The site on this MbtH-like domain-containing protein from Streptomyces posed a problem of mixed chemistry. Aromatic and aliphatic side chains lay among charged ones, across strands and adjoining loops, so a binder had to cover nonpolar surface without stranding the polar groups beside it. The binder was a nanobody of 119 residues. All structures and binding effects described here were computed, not measured.

Target sequence: MKCSARLTNSFAGEWELYVVTDGTSLDWPEHSFERTAPVPTLQERADALALLGYSVADEVAWEWQEIPSGVMDRVELLASVNVQPMGGAA

Starting nanobody: QVQLVESGGGLVQPGGSLRLSCAASGSDLSIVRMGWYRQAPGEQRESVASMLLASRTAYADSVKGRFTISRDNAKNTVALQMNSLKPEDTAVYYCHARYEEDDMYDRYWGQGTQVTVSS

The two are predicted to dock like this:
Amino acid sequence: MKCSARLTNSFAGEWELYVVTDGTSLDWPEHSFERTAPVPTLQERADALALLGYSVADEVAWEWQEIPSGVMDRVELLASVNVQPMGGAA
Amino acid sequence: QVQLVESGGGLVQPGGSLRLSCAASGSDLSIVRMGWYRQAPGEQRESVASMLLASRTAYADSVKGRFTISRDNAKNTVALQMNSLKPEDTAVYYCHARYEEDDMYDRYWGQGTQVTVSS
């Protein structure tokens, strides 16, 4: 079962992580790092995912992209990675 | 085929109140962020208030304490309660939404609703 995690600063510049699951976005687990800088380290992201019940697949790097902000004076970023439930069977 | 339907704009005296509403219609798309932007004539669009997923809110400094964003999850709507309105709040207000399923992460915009604060 493949799930995907997102790390983004699209909300007020603060770093947020959420996991896309099969339900609606109202049910998606989320974690706020409650800061605009620095970007969460790989360990901080892994720890947040573990709190949410997920782990990053081995050897998979986070994939970064710039996303439209709707205004000209701000850059919004999004990073993605495949994750799996902790203790879940393949 | 997402459609955003705005309502609630109008003419109001300084110090008055208005409530804007935006309903998102379409399939069971996964809304990540909804919010309100505004644009006055000759100016660039600016963010007014936004909500991430179902709970986190943020406001422009110029509206903090006067405007409140809220979401009715049962109706998939977002509202902006605007109190203590000032002439400087005069603008076209746009609802916007961002969905997870959109690979381009494009923002969906309503047609806008005019708010005029004038004595």

Residues were numbered sequentially along each chain, not by an antibody scheme. Each trial mutated the running best, initially the starting nanobody, and was compared with it.

## Trial 1: positions 33, 50 and 56

R33S/S50M/R56M changed CDR1 and CDR2. Arg33 had bonded to the target's Ser10 backbone and Glu76, and Ser50 had grazed target Phe11. Arg56 had formed salt bridges with target Glu14 and Glu16 while contacting Phe11 and Ser32.

The combination was predicted to be harmless but no improvement, and was not kept. Ser33 made no steady contact, whereas both methionines lay against target Phe11, with Met56 also reaching Glu16 and Glu30. Added nonpolar contact may have offset the lost salt bridges.

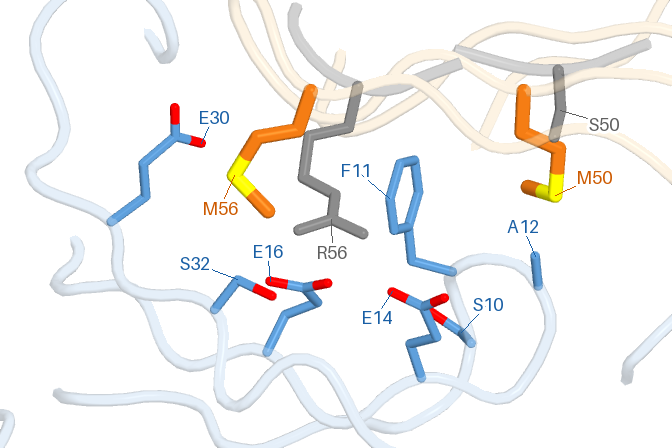
R56M and S50M near target Phe11, Glu16 and Glu30, with old side chains gray, new ones orange and target residues blue. In every panel, a dashed line is a polar contact in that particular model; the text goes by what most predictions agree on, which may be fewer bonds.

## Trial 2: position 30

S30N replaced a CDR1 serine that had rested against target Trp28.

Predicted affinity increased greatly, and the mutant became the running best. Asn30 still touched Trp28 and now hydrogen-bonded to the target's Ser25 backbone, probably because its longer amide could reach it. Binder Arg33 also switched from target Glu76 to Glu16 and settled against Phe11, so some benefit may have been indirect.

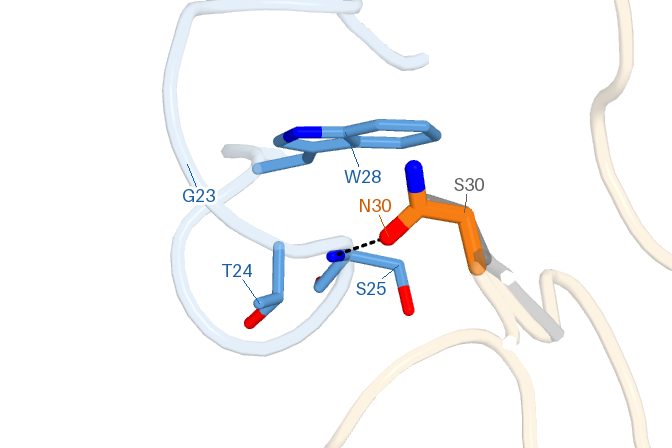
S30N beside target Ser25 and Trp28.

## Trial 3: positions 100, 105 and 107

E100D/Y105F/R107N altered CDR3. Glu100 had formed a salt bridge with target Arg6, hydrogen-bonded to Tyr18 and touched Val20 and Trp28. Tyr105 had covered target Ile67 and Leu78, and Arg107 had bonded to Glu76 and the backbone of Pro68 and Ser69.

This variant was predicted to bind more tightly and was carried forward. Asp100 preserved the bonds to target Arg6 and Tyr18, Phe105 extended its contacts to Arg6 and Gln65, and Asn107 kept only the Pro68 bond. Binder Asn30 lost its backbone bond to the target. A shorter acid and a less polar ring may have fitted the strands better, although their contributions were not separated.

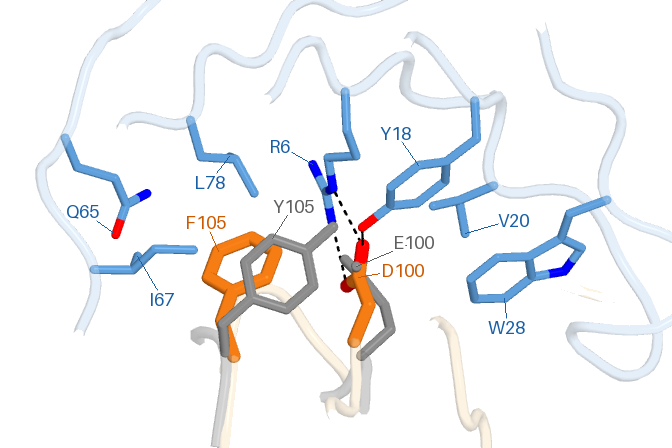
Y105F and E100D among target Arg6, Tyr18, Ile67 and Leu78.

## Trial 4: positions 50, 52 and 58

S50R/L52I/A58V targeted CDR2, where Ser50 and Ala58 had flanked target Phe11 and Leu52 had lain against Glu16 and Glu30.

The predicted effect was strongly negative, and the set was dropped. Ile52 shifted to target Phe11, but Arg50 and Val58 scarcely touched the target. Binder Ser47 lost Phe11, and binder Arg33 returned from Glu16 to Glu76, suggesting that the arrangement around the ring had been disturbed.

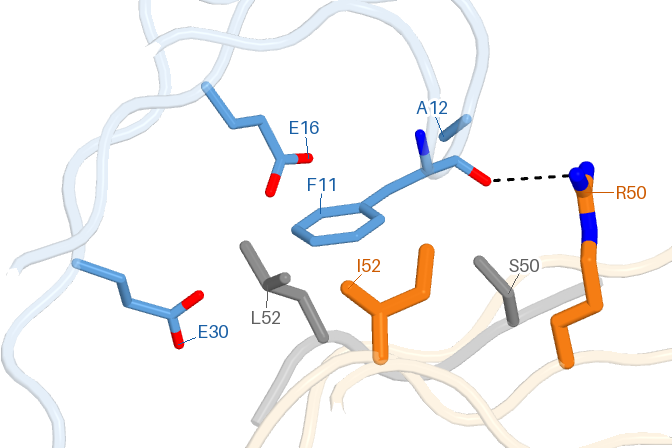
L52I and S50R near target Phe11, Ala12, Glu16 and Glu30.

## Trial 5: positions 29, 33 and 98

In L29A/R33H/R98W, the outgoing Leu29 had only brushed target Ser25, while Arg33 had engaged Ser10, Phe11 and Glu16. Arg98, in CDR3, had contacted target Ile67, the Pro68 backbone and Glu76.

Predicted affinity decreased, so the running best stood. Ala29 touched target Thr24 and made backbone hydrogen bonds to Ser25, His33 retained Ser10 and Phe11, and Trp98 spread over Ser10, Tyr18, Ile67 and Leu78. These contacts perhaps failed to repay the loss of both arginines' salt bridges and of binder Leu53's contact with target Tyr18 and Trp28.

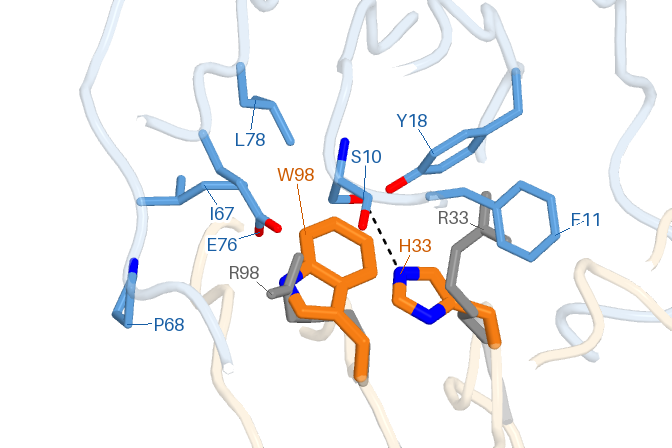
R98W and R33H among target Ser10, Phe11, Tyr18 and Ile67.

## Trial 6: positions 29, 98 and 103

L29S/R98E/D103L again replaced the loosely placed Leu29 and the Arg98 paired with target Glu76. It also removed CDR3 Asp103, which had formed a salt bridge with target Arg6.

By the model, this variant was more likely to bind, and it became the running best. Ser29 engaged target Thr24 and Ser25 just as alanine had, suggesting that a small residue let the backbone approach. Leu103 lay against target Arg6 and Ser80. Glu98 hydrogen-bonded to target Ser10 but sat near the like charge of Glu76, so it may have been a cost that the other mutations outweighed.

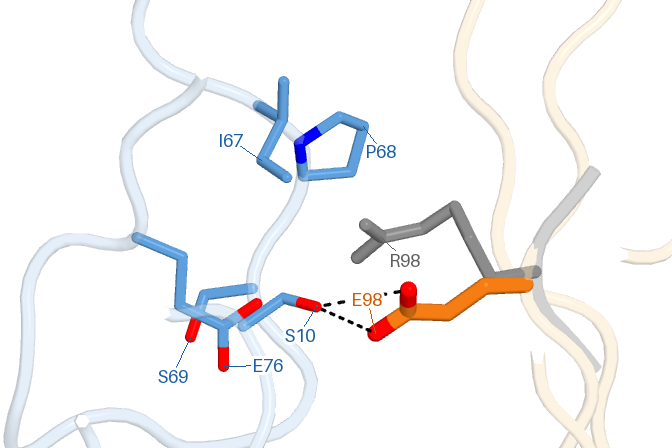
R98E near target Ser10 and Glu76.

## Trial 7: position 50

S50R, this time alone, replaced the serine in contact with target Phe11.

The mutant was predicted to bind far more weakly and was set aside. Arg50 touched Phe11 and bonded to the target's Ser10 backbone and Glu76, but approached the positive charge of Arg74. Binder Arg33 lost Glu16 and binder Ser47 lost Phe11. Repulsion and displaced neighbours probably outweighed the new salt bridge.

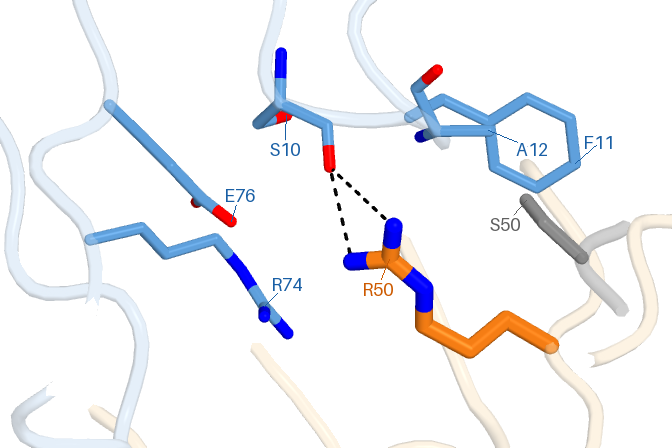
S50R near target Ser10, Phe11, Arg74 and Glu76.

## Trial 8: positions 33, 100 and 107

R33N/D100S/N107M replaced three polar contacts: Arg33 had bonded to target Ser10 and Glu16, Asp100 to Arg6 and Tyr18, and Asn107 to the Pro68 backbone.

Predicted affinity fell sharply, and nothing was retained. Asn33 bonded only to the target's Ser10 backbone and Ser100 only to Arg6, while Met107 lay along Ile67, Pro68 and Ser69. Neutral hydrogen bonds were probably poor substitutes for the salt bridges here.

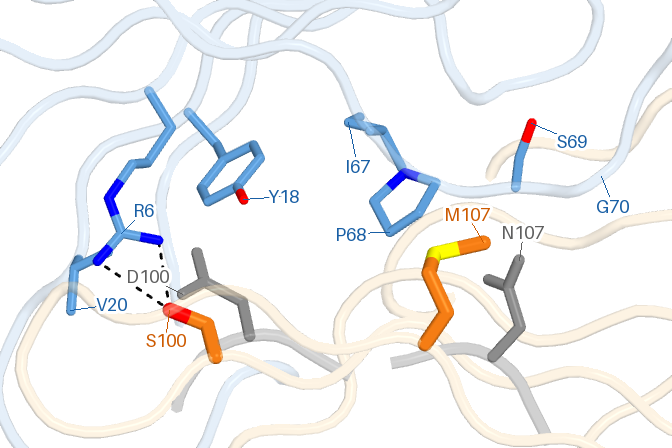
N107M and D100S near target Arg6, Tyr18, Ile67 and Pro68.

## Trial 9: position 100

D100Y alone exchanged the acid bonded to target Arg6 and Tyr18 for an aromatic ring.

It was predicted to be very harmful and was discarded. Tyr100 leaned on target Arg6 and Leu78 but made neither polar bond, and binder Leu103 lost contact with Arg6. The position apparently needed a carboxylate more than added surface.

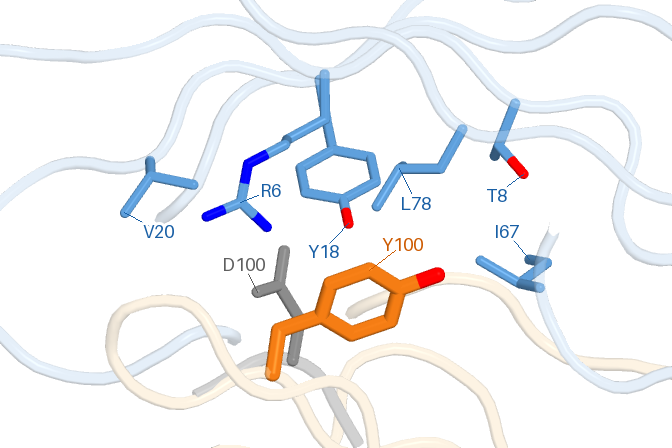
D100Y among target Arg6, Tyr18 and Leu78.

## Trial 10: position 50

S50T added a methyl group to the serine beside target Phe11.

The predicted effect was large and negative, leaving the running best unchanged. Thr50 hardly reached Phe11, binder Ser47 and Arg33 both lost the ring, and Arg33 traded target Glu16 for Glu76. Since threonine brought no charge, the problem at this position was probably the disruption of its neighbours.

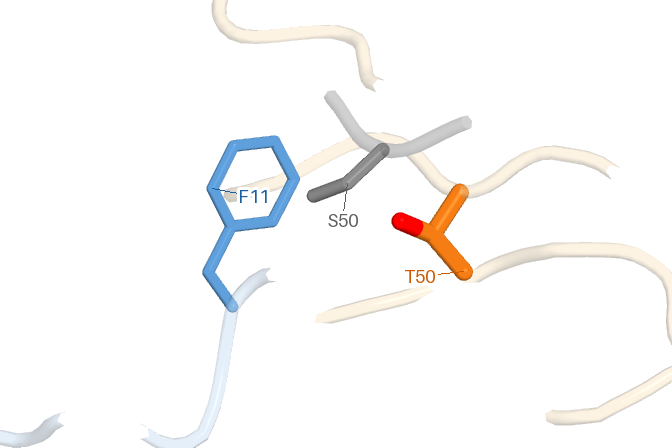
S50T beside target Phe11.

## Trial 11: positions 30, 56 and 58

N30G/R56I/A58Y removed Asn30, by then only lightly touching target Ser25 and Trp28. Arg56 had paired with target Glu30 and touched Ser32, and Ala58 had met Phe11.

The variant was much less likely to bind, by the model, and was not adopted. Ile56 contacted target Glu30, His31 and Ser32 without a salt bridge, and Tyr58 covered Phe11 and Ala12. Gly30 made little contact, and binder Ser29 lost its hold on target Thr24 and Ser25. Glycine may have loosened CDR1, although the lost charge could also have mattered.

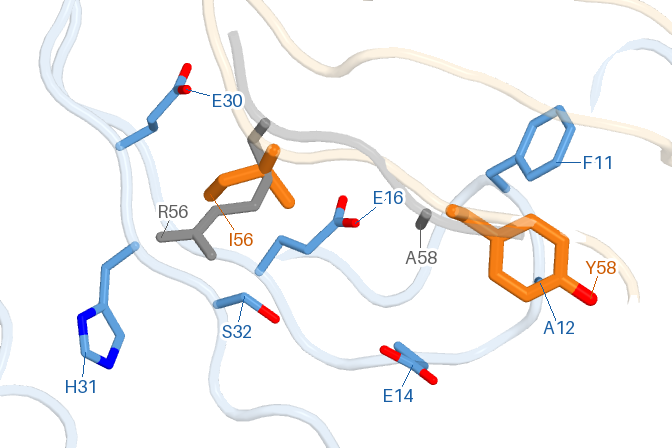
R56I and A58Y near target Phe11, Ala12, Glu30 and Ser32.

## Trial 12: positions 30, 50 and 52

N30V/S50N/L52F replaced Asn30 near target Trp28, Ser50 against Phe11, and Leu52 against Glu16 and Glu30.

Binding was predicted to be weaker, and the mutations were dropped. Val30 met target Trp28 and Phe52 reached Phe11, Glu16 and Tyr18, but Asn50 only skimmed Phe11. The binder again lost the contacts of Arg33 with Glu16 and Ser47 with Phe11, which may have outweighed the added aromatic surface.

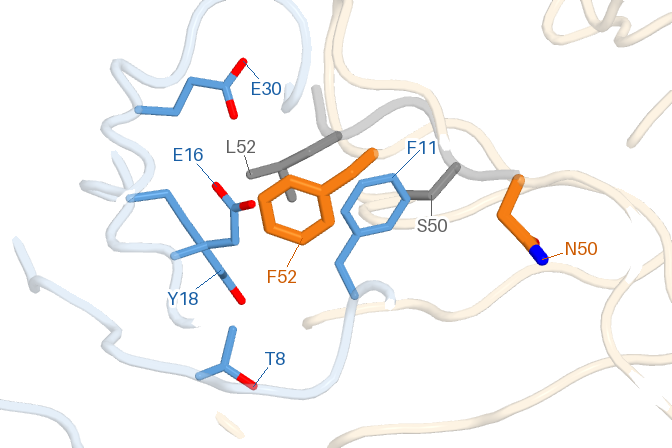
L52F and S50N near target Phe11, Glu16 and Tyr18.

## Trial 13: positions 29, 103 and 105

S29N/L103I/F105E changed Ser29, which had held target Thr24 and Ser25, along with Leu103 over Arg6 and Ser80, and Phe105 over Ile67 and Leu78.

Predicted affinity decreased steeply, and the running best remained. Asn29 kept only a backbone bond to target Ser25, and Ile103 only bonded through its backbone to Gln65. Glu105 hydrogen-bonded to target Tyr18 and touched Leu78 but left Ile67. Putting a charge on this nonpolar patch plausibly contributed.

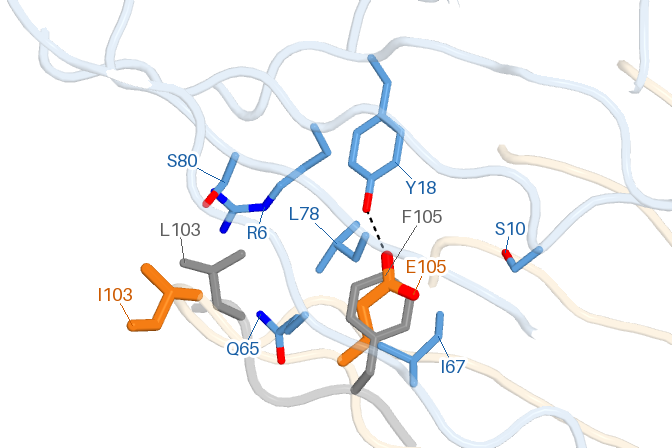
F105E and L103I among target Tyr18, Gln65, Ile67 and Leu78.

## Trial 14: positions 59, 103 and 107

Y59M/L103R/N107M replaced CDR2 Tyr59, marginally in contact with target Phe11, as well as Leu103 on Arg6 and Ser80, and Asn107 at the Pro68 backbone.

The combination was predicted to be harmful and was not kept. Met59 had no steady partner, and Met107 touched target Pro68 and Ser69 without the hydrogen bond. Arg103 bonded to target Glu63 and Asn82, but repulsion from nearby Arg6 may have cancelled that gain.

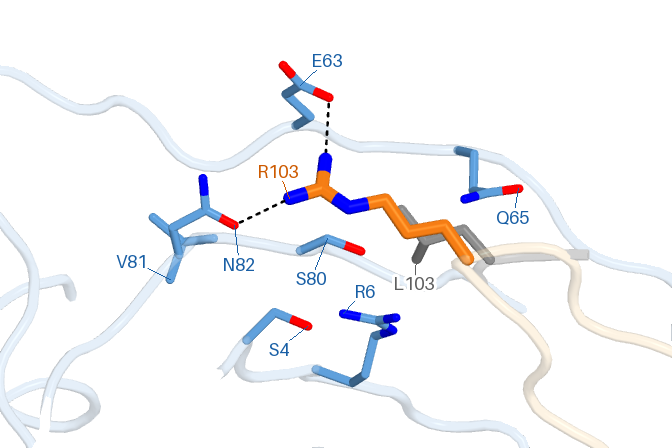
L103R among target Arg6, Glu63, Ser80 and Asn82.

## Trial 15: positions 50, 53 and 100

S50Q/L53M/D100G changed Ser50 at target Phe11, the Asp100 bonded to Arg6 and Tyr18, and CDR2 Leu53, which had spanned Tyr18, Ser25, Trp28 and Glu30.

The model made binding far less likely, and the set was discarded. Gln50 still touched target Phe11, and Met53 lost only Ser25. Gly100 offered just a backbone bond to target Arg6. The missing carboxylate and the recurring loss of binder Arg33 and Ser47 contacts were both plausible causes.

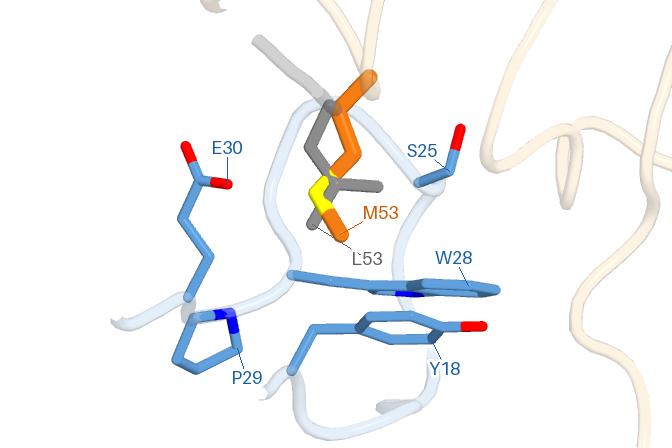
L53M near target Tyr18, Ser25, Trp28 and Glu30.

## Trial 16: positions 32, 56 and 103

V32F/R56E/L103R replaced CDR1 Val32, which had touched target Tyr18 and Trp28, together with Arg56 paired with Glu30, and Leu103 against Arg6 and Ser80.

This variant was predicted to bind much more weakly and was not adopted. Phe32 kept only target Tyr18. Glu56 lay beside target Glu30, and Arg103, though again bonded to Glu63 and Asn82, lay beside Arg6. Like charges at both positions probably contributed.

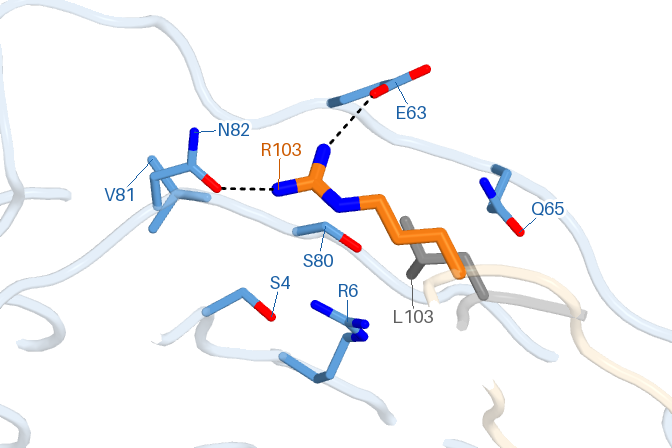
L103R near target Arg6, Glu63 and Asn82.

## The design and its target

The best design overall came from trial 6 and carried L29S/S30N/R98E/E100D/D103L/Y105F/R107N. It was predicted to bind far more tightly than the starting nanobody, and its interface was modelled with confidence.

Final nanobody: QVQLVESGGGLVQPGGSLRLSCAASGSDSNIVRMGWYRQAPGEQRESVASMLLASRTAYADSVKGRFTISRDNAKNTVALQMNSLKPEDTAVYYCHAEYDEDLMFDNYWGQGTQVTVSS

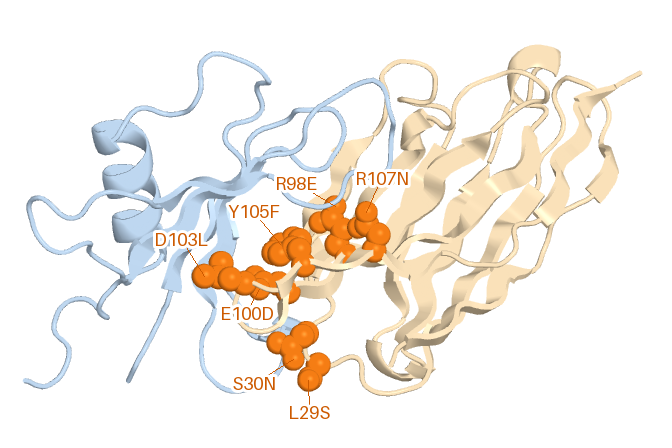
The whole final complex, with the target pale blue, the binder pale orange and side chains that differ from the start as orange spheres.

Mutations tested alone gave the clearest guidance. The predictions favored asparagine over serine at binder position 30, although its slight final contacts did not explain why. They favored an acid at 100, facing target Arg6 and Tyr18, and serine at 50, beside target Phe11. Methionine at 50 was tolerated only in the starting background, with Arg33 and Arg56 also replaced.

Grouped mutations suggested, less firmly, a small residue at binder position 29 near target Ser25, arginines at 33 and 56 opposite Glu16 and Glu30, and asparagine at 107 for the Pro68 backbone. Nonpolar cover came from binder Val32 and Leu53 over target Tyr18 and Trp28, Leu103 over Arg6 and Ser80, and Phe105 over Ile67 and Leu78. The predictions disfavored disturbing the residues around target Phe11, removing the acid at binder position 100, and placing like charges beside target Arg6, Glu30 or Arg74, even when new contacts came in exchange.